The binder covers a surface formed by the target's N-terminal segment, a central helix-loop-helix stretch and the end of its C-terminal helix, where nonpolar side chains lie among charged and polar groups. The target is a four helix bundle protein from Bacteroidetes bacterium ADurb.BinA104, and the binder is an 80-residue minibinder.

Target sequence: MNLYKELEVYKRAYRLSVSVYKFASTLPKEEIYGLASQLKRAVTSIPLNIAEGYGKDDSKAELRRYLKMAQGSCAELEVLTDICMDVGYMERSIHDRYEAELVAISKMLYQLIKSIK

Starting binder sequence: MSKEEKEILREIHKEGSEIFRKTGGDPDAVYEFFLEKAKSLSPKGRDMLVRLFMSVLQQSPDVTFEQVDYYAEKLQEKLQ

Predicted structure:
Amino acid sequence: MNLYKELEVYKRAYRLSVSVYKFASTLPKEEIYGLASQLKRAVTSIPLNIAEGYGKDDSKAELRRYLKMAQGSCAELEVLTDICMDVGYMERSIHDRYEAELVAISKMLYQLIKSIK
Amino acid sequence: MSKEEKEILREIHKEGSEIFRKTGGDPDAVYEFFLEKAKSLSPKGRDMLVRLFMSVLQQSPDVTFEQVDYYAEKLQEKLQ
Repeated sequence: MNLYKELEVYKRAYRLSVSVYKFASTLPKEEIYGLASQLKRAVTSIPLNIAEGYGKDDSKAELRRYLKMAQGSCAELEVLTDICMDVGYMERSIHDRYEAELVAISKMLYQLIKSIK
Repeated sequence: MSKEEKEILREIHKEGSEIFRKTGGDPDAVYEFFLEKAKSLSPKGRDMLVRLFMSVLQQSPDVTFEQVDYYAEKLQEKLQ
């Protein structure tokens, strides 16, 4: 039973992962093991850490730890998308949409962490 | 948490989402529904119920982050 999939933050992180994955696949082939690989790893780490934290529902400390790692992946992805825009791979409008979504996801993760008493 | 309790929580989230939609996004209606359903849950089930409740409220852009926090804390205090 995958109750974490009902969380709005998970749904948004998953949708973002699909979008960023598709974007990374449009990069030049010399980036396959560079920016494309880094984008894919960072963005998929967000929903994966949420899933892993809730898979260990016996420990509130472990849940907090995984949600904080998901926040770290949000921060990492923010830097990667900044780089993609600055080197000319990503249009500003796409970058700004990703940045707004990452900010929202990070705030939602913070709220979940705060709700763990 | 048992498989049975996880299934109960999934149904609560589904019904809570329906109530939220049918009431035009009324957080009080969803709060009362979740509070009533929490009575039959284990302590761990109640913890997850709070997160699912927050998730329902987050389905509407009209519910602010502050409102989600307010209602989540209100529910948690009542379940203490």

All structures and outcomes here are computed predictions, not laboratory measurements. In the starting design, binder helix 1 lies against target Met1, Leu3 and Glu6, helix 3 reaches all three parts of the surface, and helix 4 meets the region around target Gln111. Each mutant is made from and compared with the parent sequence, the best design up to that point.

S55H changes binder Ser55 in helix 3, which touches target Leu7 and hydrogen-bonds to the backbone of Glu6 and Glu8. Predicted affinity falls sharply, and serine stays. The mutant cannot be placed on the target with confidence, possibly because an imidazole ring is too large to sit so near the target's main chain.

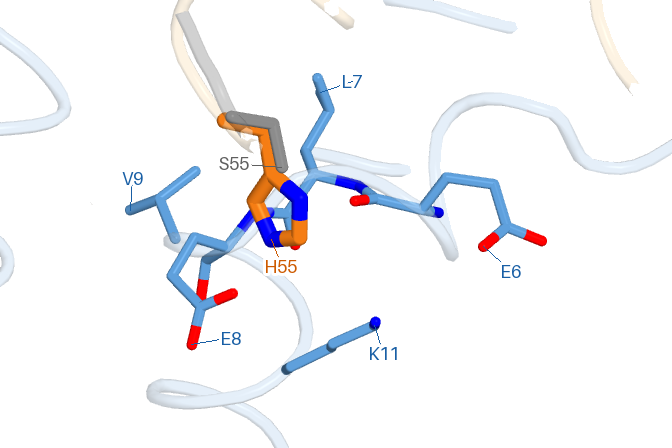
S55H is overlaid on the parent's pose near target Glu6, Leu7 and Glu8, with the old side chain gray, the new one orange and target residues blue. Here and below, any dashes link polar atoms that lie close in one sampled model; some don't hold up in repeat predictions, and the text doesn't count them.

M48F replaces a helix 3 methionine that rests against target Leu3 and Tyr54. Predicted binding is stronger, and this mutant becomes the parent sequence. Phe48 has the same partners, so the gain probably reflects a better fit of its flat, rigid ring to this nonpolar patch.

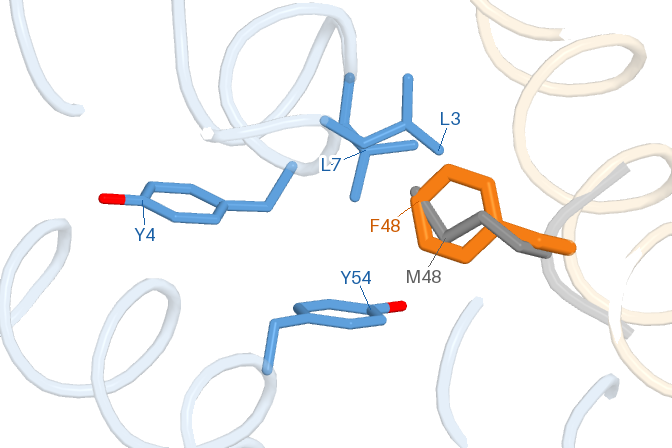
M48F is shown with target Leu3, Tyr4, Leu7 and Tyr54.

In helix 1, R10F removes an arginine that lies along target Glu6 and forms a salt bridge with it. Predicted affinity decreases greatly, and the edit is discarded. No reliable binding mode emerges. The bulky ring may fit poorly, although this mutant alone cannot separate that effect from the loss of charge.

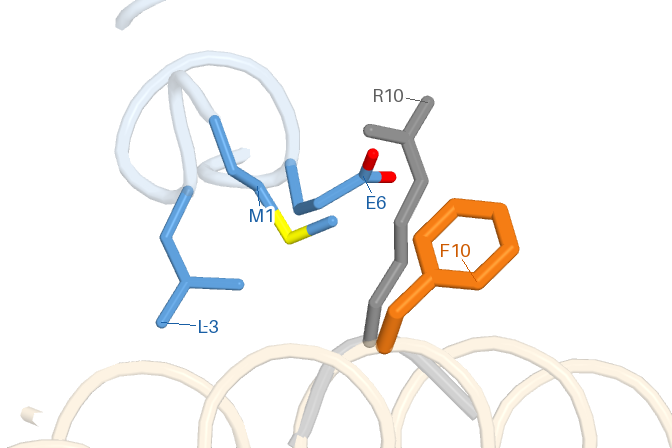
R10F is overlaid on the parent's pose beside target Met1, Leu3 and Glu6.

F48D puts aspartate in place of the binder ring that contacts target Leu3 and Tyr54. Predicted binding is weaker, so Phe48 is retained. Asp48 only grazes Leu3 and no longer reaches Tyr54, suggesting that a short, charged side chain covers this patch poorly.

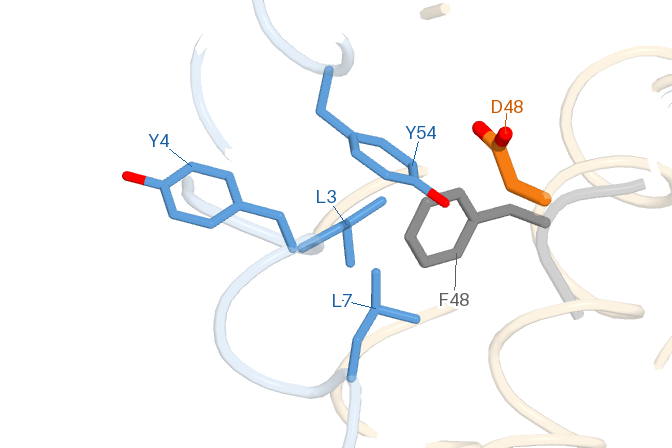
F48D appears among target Leu3, Tyr4, Leu7 and Tyr54.

R10I exchanges binder Arg10, the salt-bridge partner of target Glu6, for a branched aliphatic residue. Predicted affinity is essentially unchanged, and the parent sequence stands. Ile10 leans on target Leu3, while binder Phe48 gains contact with target Leu7. The salt bridge thus seems dispensable, at least when nonpolar contacts take its place.

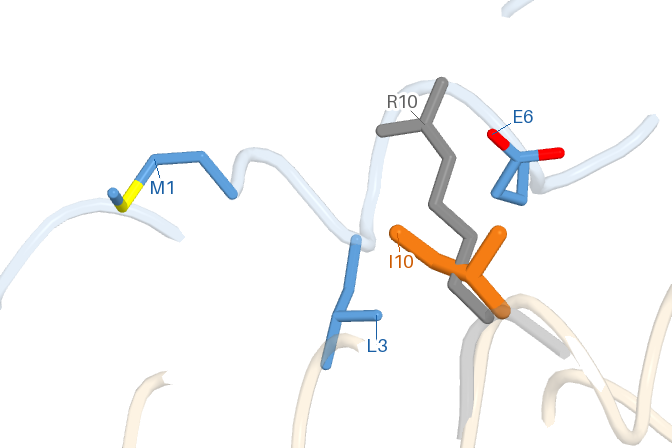
R10I is shown with target Met1, Leu3 and Glu6.

R10Y substitutes tyrosine for the same arginine next to target Glu6. Predicted binding is much weaker, and arginine is kept. As with phenylalanine, the binder's placement becomes uncertain. Since uncharged isoleucine is tolerated, aromatic bulk is a likelier cause than the missing charge.

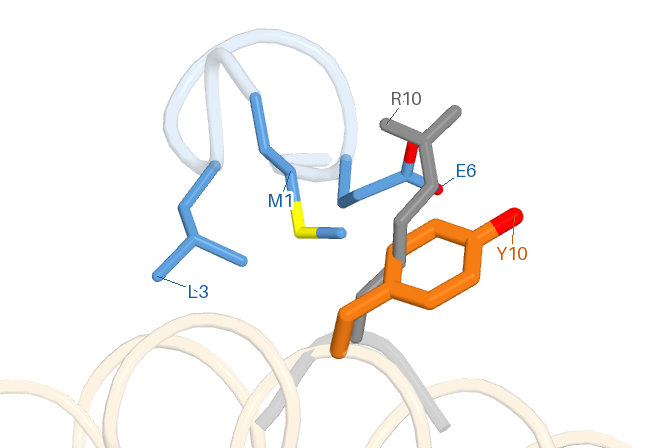
R10Y is drawn alongside target Met1, Leu3 and Glu6.

E7P alters a helix 1 glutamate that touches target Met1. Predicted affinity falls steeply, and the edit is dropped. There is no dependable model of the complex. Proline lacks the amide hydrogen needed for helical hydrogen bonding, so it may distort the helix that holds the target's N-terminus.

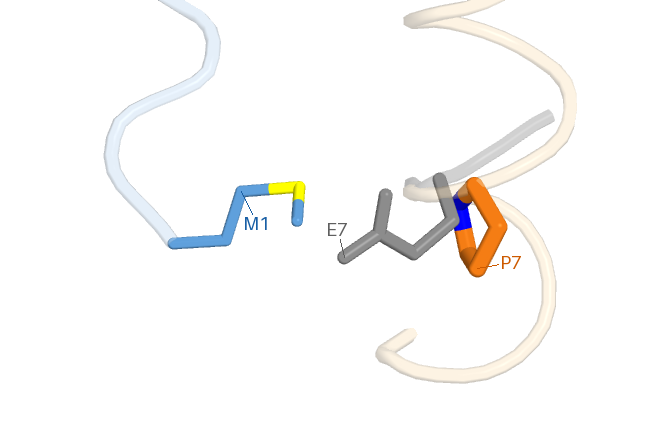
E7P is overlaid on the parent's pose next to target Met1.

Q58W acts on binder Gln58 in helix 3, which contacts target Glu8 and Met108 and hydrogen-bonds to Gln111. Predicted affinity rises, and the edit joins M48F in the parent sequence. Trp58 preserves those interactions and extends to target Val9 and Leu112, while binder Phe65 now meets target Met108. The indole probably helps by covering more nonpolar surface while still offering a hydrogen-bond donor.

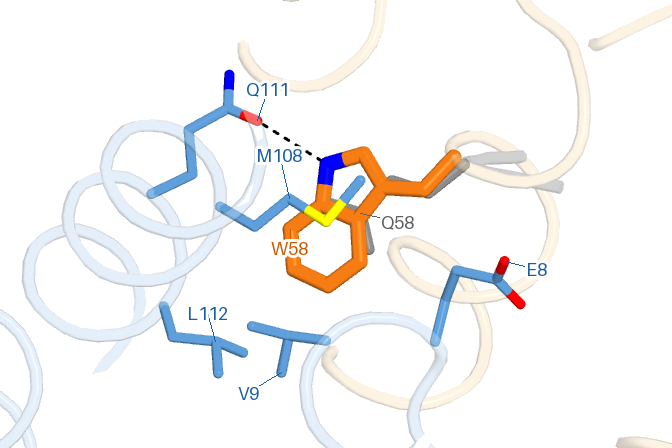
Q58W is shown with target Glu8, Val9, Met108, Gln111 and Leu112.

R51K shortens the basic side chain at binder position 51 in helix 3, where arginine touches target Leu112 and Ile116 and hydrogen-bonds to the side chain and backbone of Ser115. Predicted binding is about the same, and the edit is not adopted. Lys51 lies against target Tyr54 and Leu112 and still bonds to Ser115. Binder Met54 gains contact with target Leu112, whereas binder Ser55 loses its bond to the target Glu6 backbone. These shifts may offset one another.

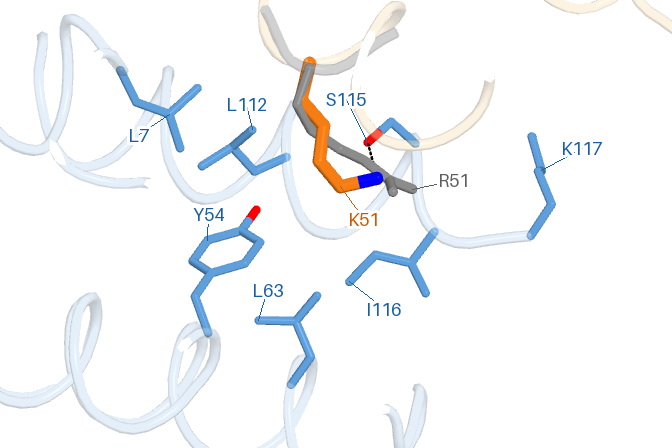
R51K appears among target Tyr54, Leu112, Ser115 and Ile116.

F48H swaps the binder's phenyl ring, seated on target Leu3 and Tyr54, for an imidazole. A large decrease in predicted affinity follows, and Phe48 stays. His48 keeps Tyr54 but loses Leu3. Binder Arg51 trades its hydrogen bonding from target Ser115 to Tyr54, and binder Arg10 no longer lies along target Glu6. Together with F48D, this suggests that the position needs nonpolar character, for which ring shape is no substitute.

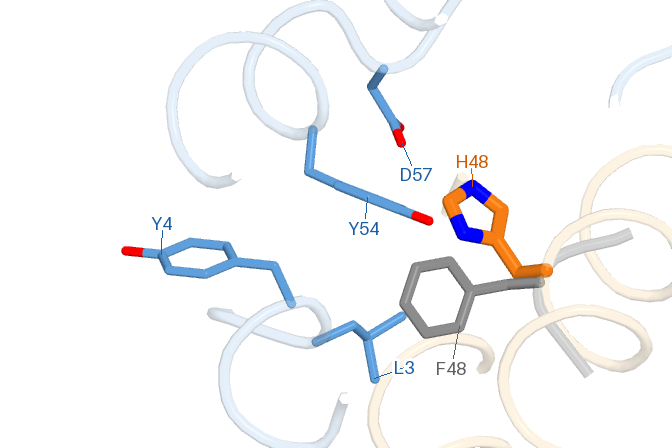
F48H is shown with target Leu3, Tyr4, Tyr54 and Asp57.

S55T adds a methyl group to the binder serine that touches target Leu7 and bonds to the Glu6 and Glu8 backbone. Predicted binding is far weaker, and the parent sequence is kept. Thr55 contacts Leu7 and Glu8 and holds the Glu8 backbone bond, but not that to Glu6. Binder Arg10, Arg51 and Trp58 lose close packing with target Glu6, Ile116 and Val9, respectively, though Phe48 gains it with Leu7 and Trp58 with Gln111. As with histidine, the site appears too tight for extra bulk, which may displace neighboring residues.

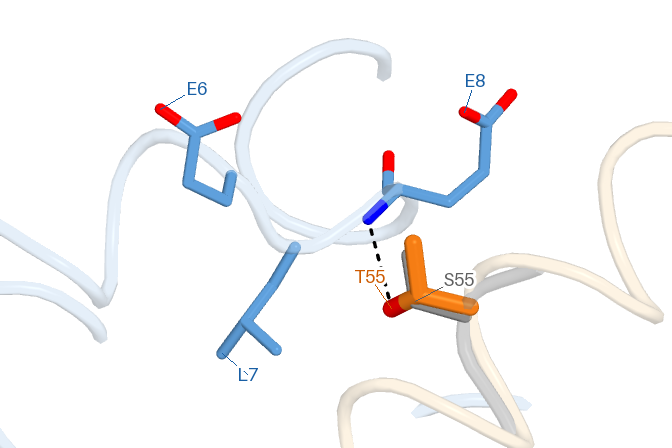
S55T is drawn beside target Glu6, Leu7 and Glu8.

In helix 4, D69S replaces an aspartate that touches and hydrogen-bonds to target Gln111 and forms a salt bridge with Lys114. Predicted affinity holds roughly steady, and aspartate remains. Ser69 retains only the hydrogen bond. Binder Arg51 leaves target Ser115 and Ile116 for Tyr54, while binder Met54 and Phe65 pick up target Leu112 and Ala104, respectively. The salt bridge may contribute little, or the new contacts may compensate.

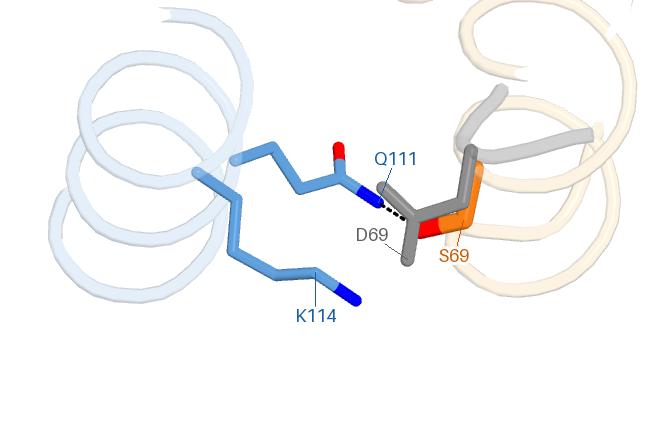
D69S is shown with target Gln111 and Lys114.

F65Y adds a hydroxyl to binder Phe65 in helix 4, which sits against target Lys107, Met108 and Gln111. Predicted binding is comparable, and the edit is not carried forward. Tyr65 loses Met108 but keeps the other partners, along with a hydrogen bond from its own backbone to Gln111. The hydroxyl seems to bring no net benefit.

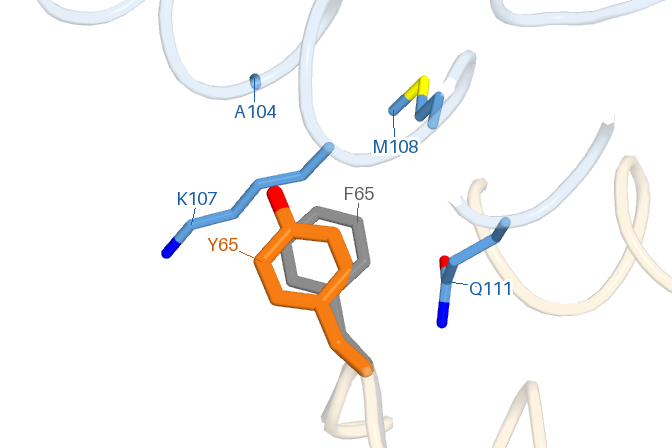
F65Y appears with target Ala104, Lys107, Met108 and Gln111.

D69E lengthens the acidic binder residue that engages target Gln111 and Lys114. There is no appreciable change in predicted affinity, so Asp69 stays. Glu69 maintains the Lys114 salt bridge but lets go of Gln111. Binder Met54 and Phe65 gain the same contacts as in D69S, and binder Arg51 again loses target Ser115 and Ile116. Neither partner of position 69 appears essential on its own.

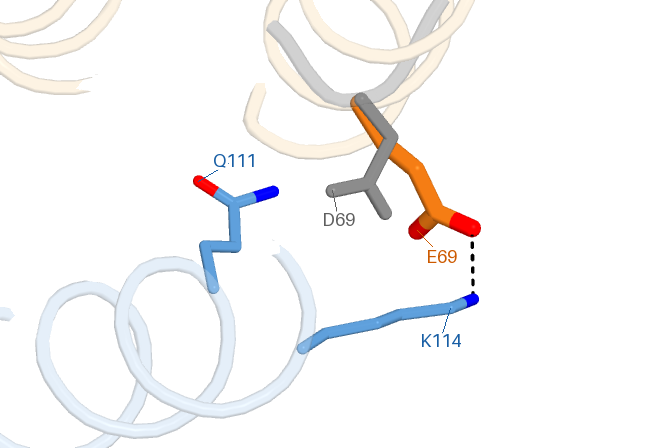
D69E is drawn beside target Gln111 and Lys114.

K44E reverses the charge of a helix 3 lysine that forms a salt bridge with target Asp58. Predicted binding is much as before, and lysine is retained. Glu44 sits near the similarly charged target Asp57, so the contacts do not explain the tolerance. Solvent may screen the charges at this target loop.

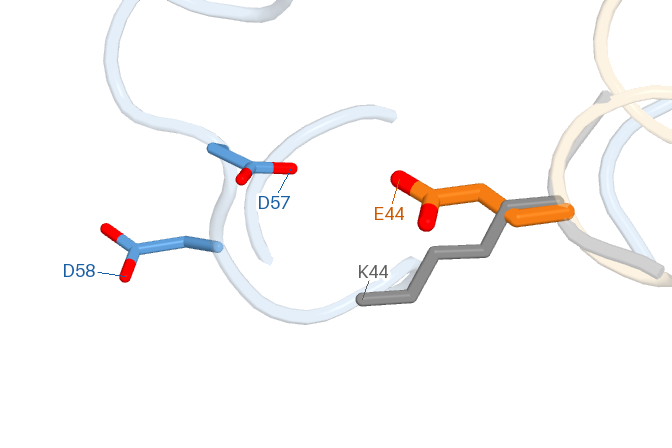
K44E is shown with target Asp57 and Asp58.

R51H introduces histidine where binder Arg51 contacts target Leu112 and Ile116 and bonds to Ser115. Predicted affinity increases, and the mutant becomes the parent sequence. His51 hydrogen-bonds to target Tyr54 and Ser115 while nestling against Tyr54, Leu112 and Ile116. Elsewhere, the binder's Met1 backbone bonds to target Asp57, its Asp47 forms a salt bridge with target Lys60, and its Met54 reaches target Leu112. Binder Arg10 loses its packing with target Glu6, Ser55 its bond to the Glu6 backbone, and Trp58 its contact with Val9. The compact ring probably bridges the two target helices better than flexible arginine or lysine does.

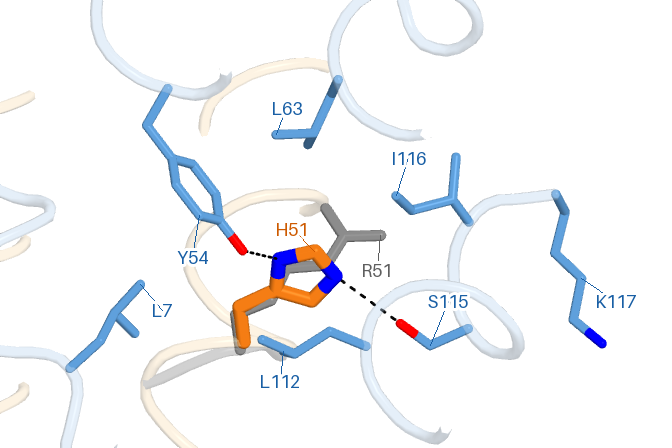
R51H appears among target Tyr54, Leu112, Ser115 and Ile116.

The best design overall is M48F/R51H/Q58W, with a confidently modelled interface and far stronger predicted binding than the starting design.

Final binder sequence: MSKEEKEILREIHKEGSEIFRKTGGDPDAVYEFFLEKAKSLSPKGRDFLVHLFMSVLWQSPDVTFEQVDYYAEKLQEKLQ

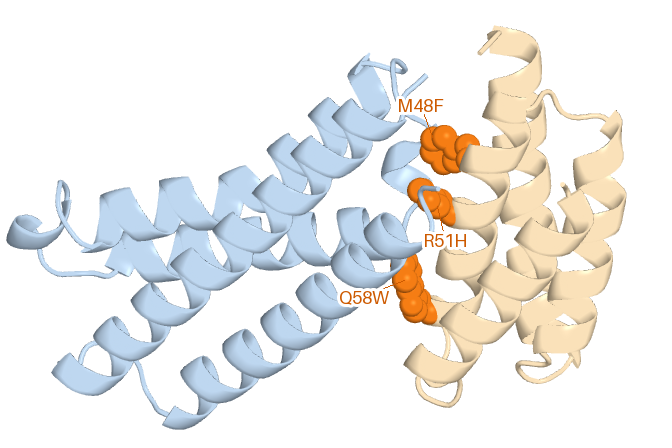
The final complex has the target in pale blue and the binder in pale orange, with the M48F/R51H/Q58W side chains as orange spheres.

Against this target, the predictions favor an interface centered on binder helix 3. Position 48 does best with a nonpolar aromatic ring on target Leu3 and Tyr54, and position 51 with a compact hydrogen-bonding ring between target Tyr54 and Ser115. Position 58 benefits from a large aromatic side chain that covers target Met108 and Leu112 while bonding to Gln111. Position 55 favors a small serine against the target backbone at Glu8.

On the flanks, binder helix 1 covers the target's N-terminus, and either phenylalanine or tyrosine at binder position 65 serves against target Lys107 and Gln111. The salt bridges from binder positions 10, 44 and 69 each appear replaceable. The predictions disfavor polar or charged residues at 48, added bulk at 55, aromatic rings at 10 and proline at 7.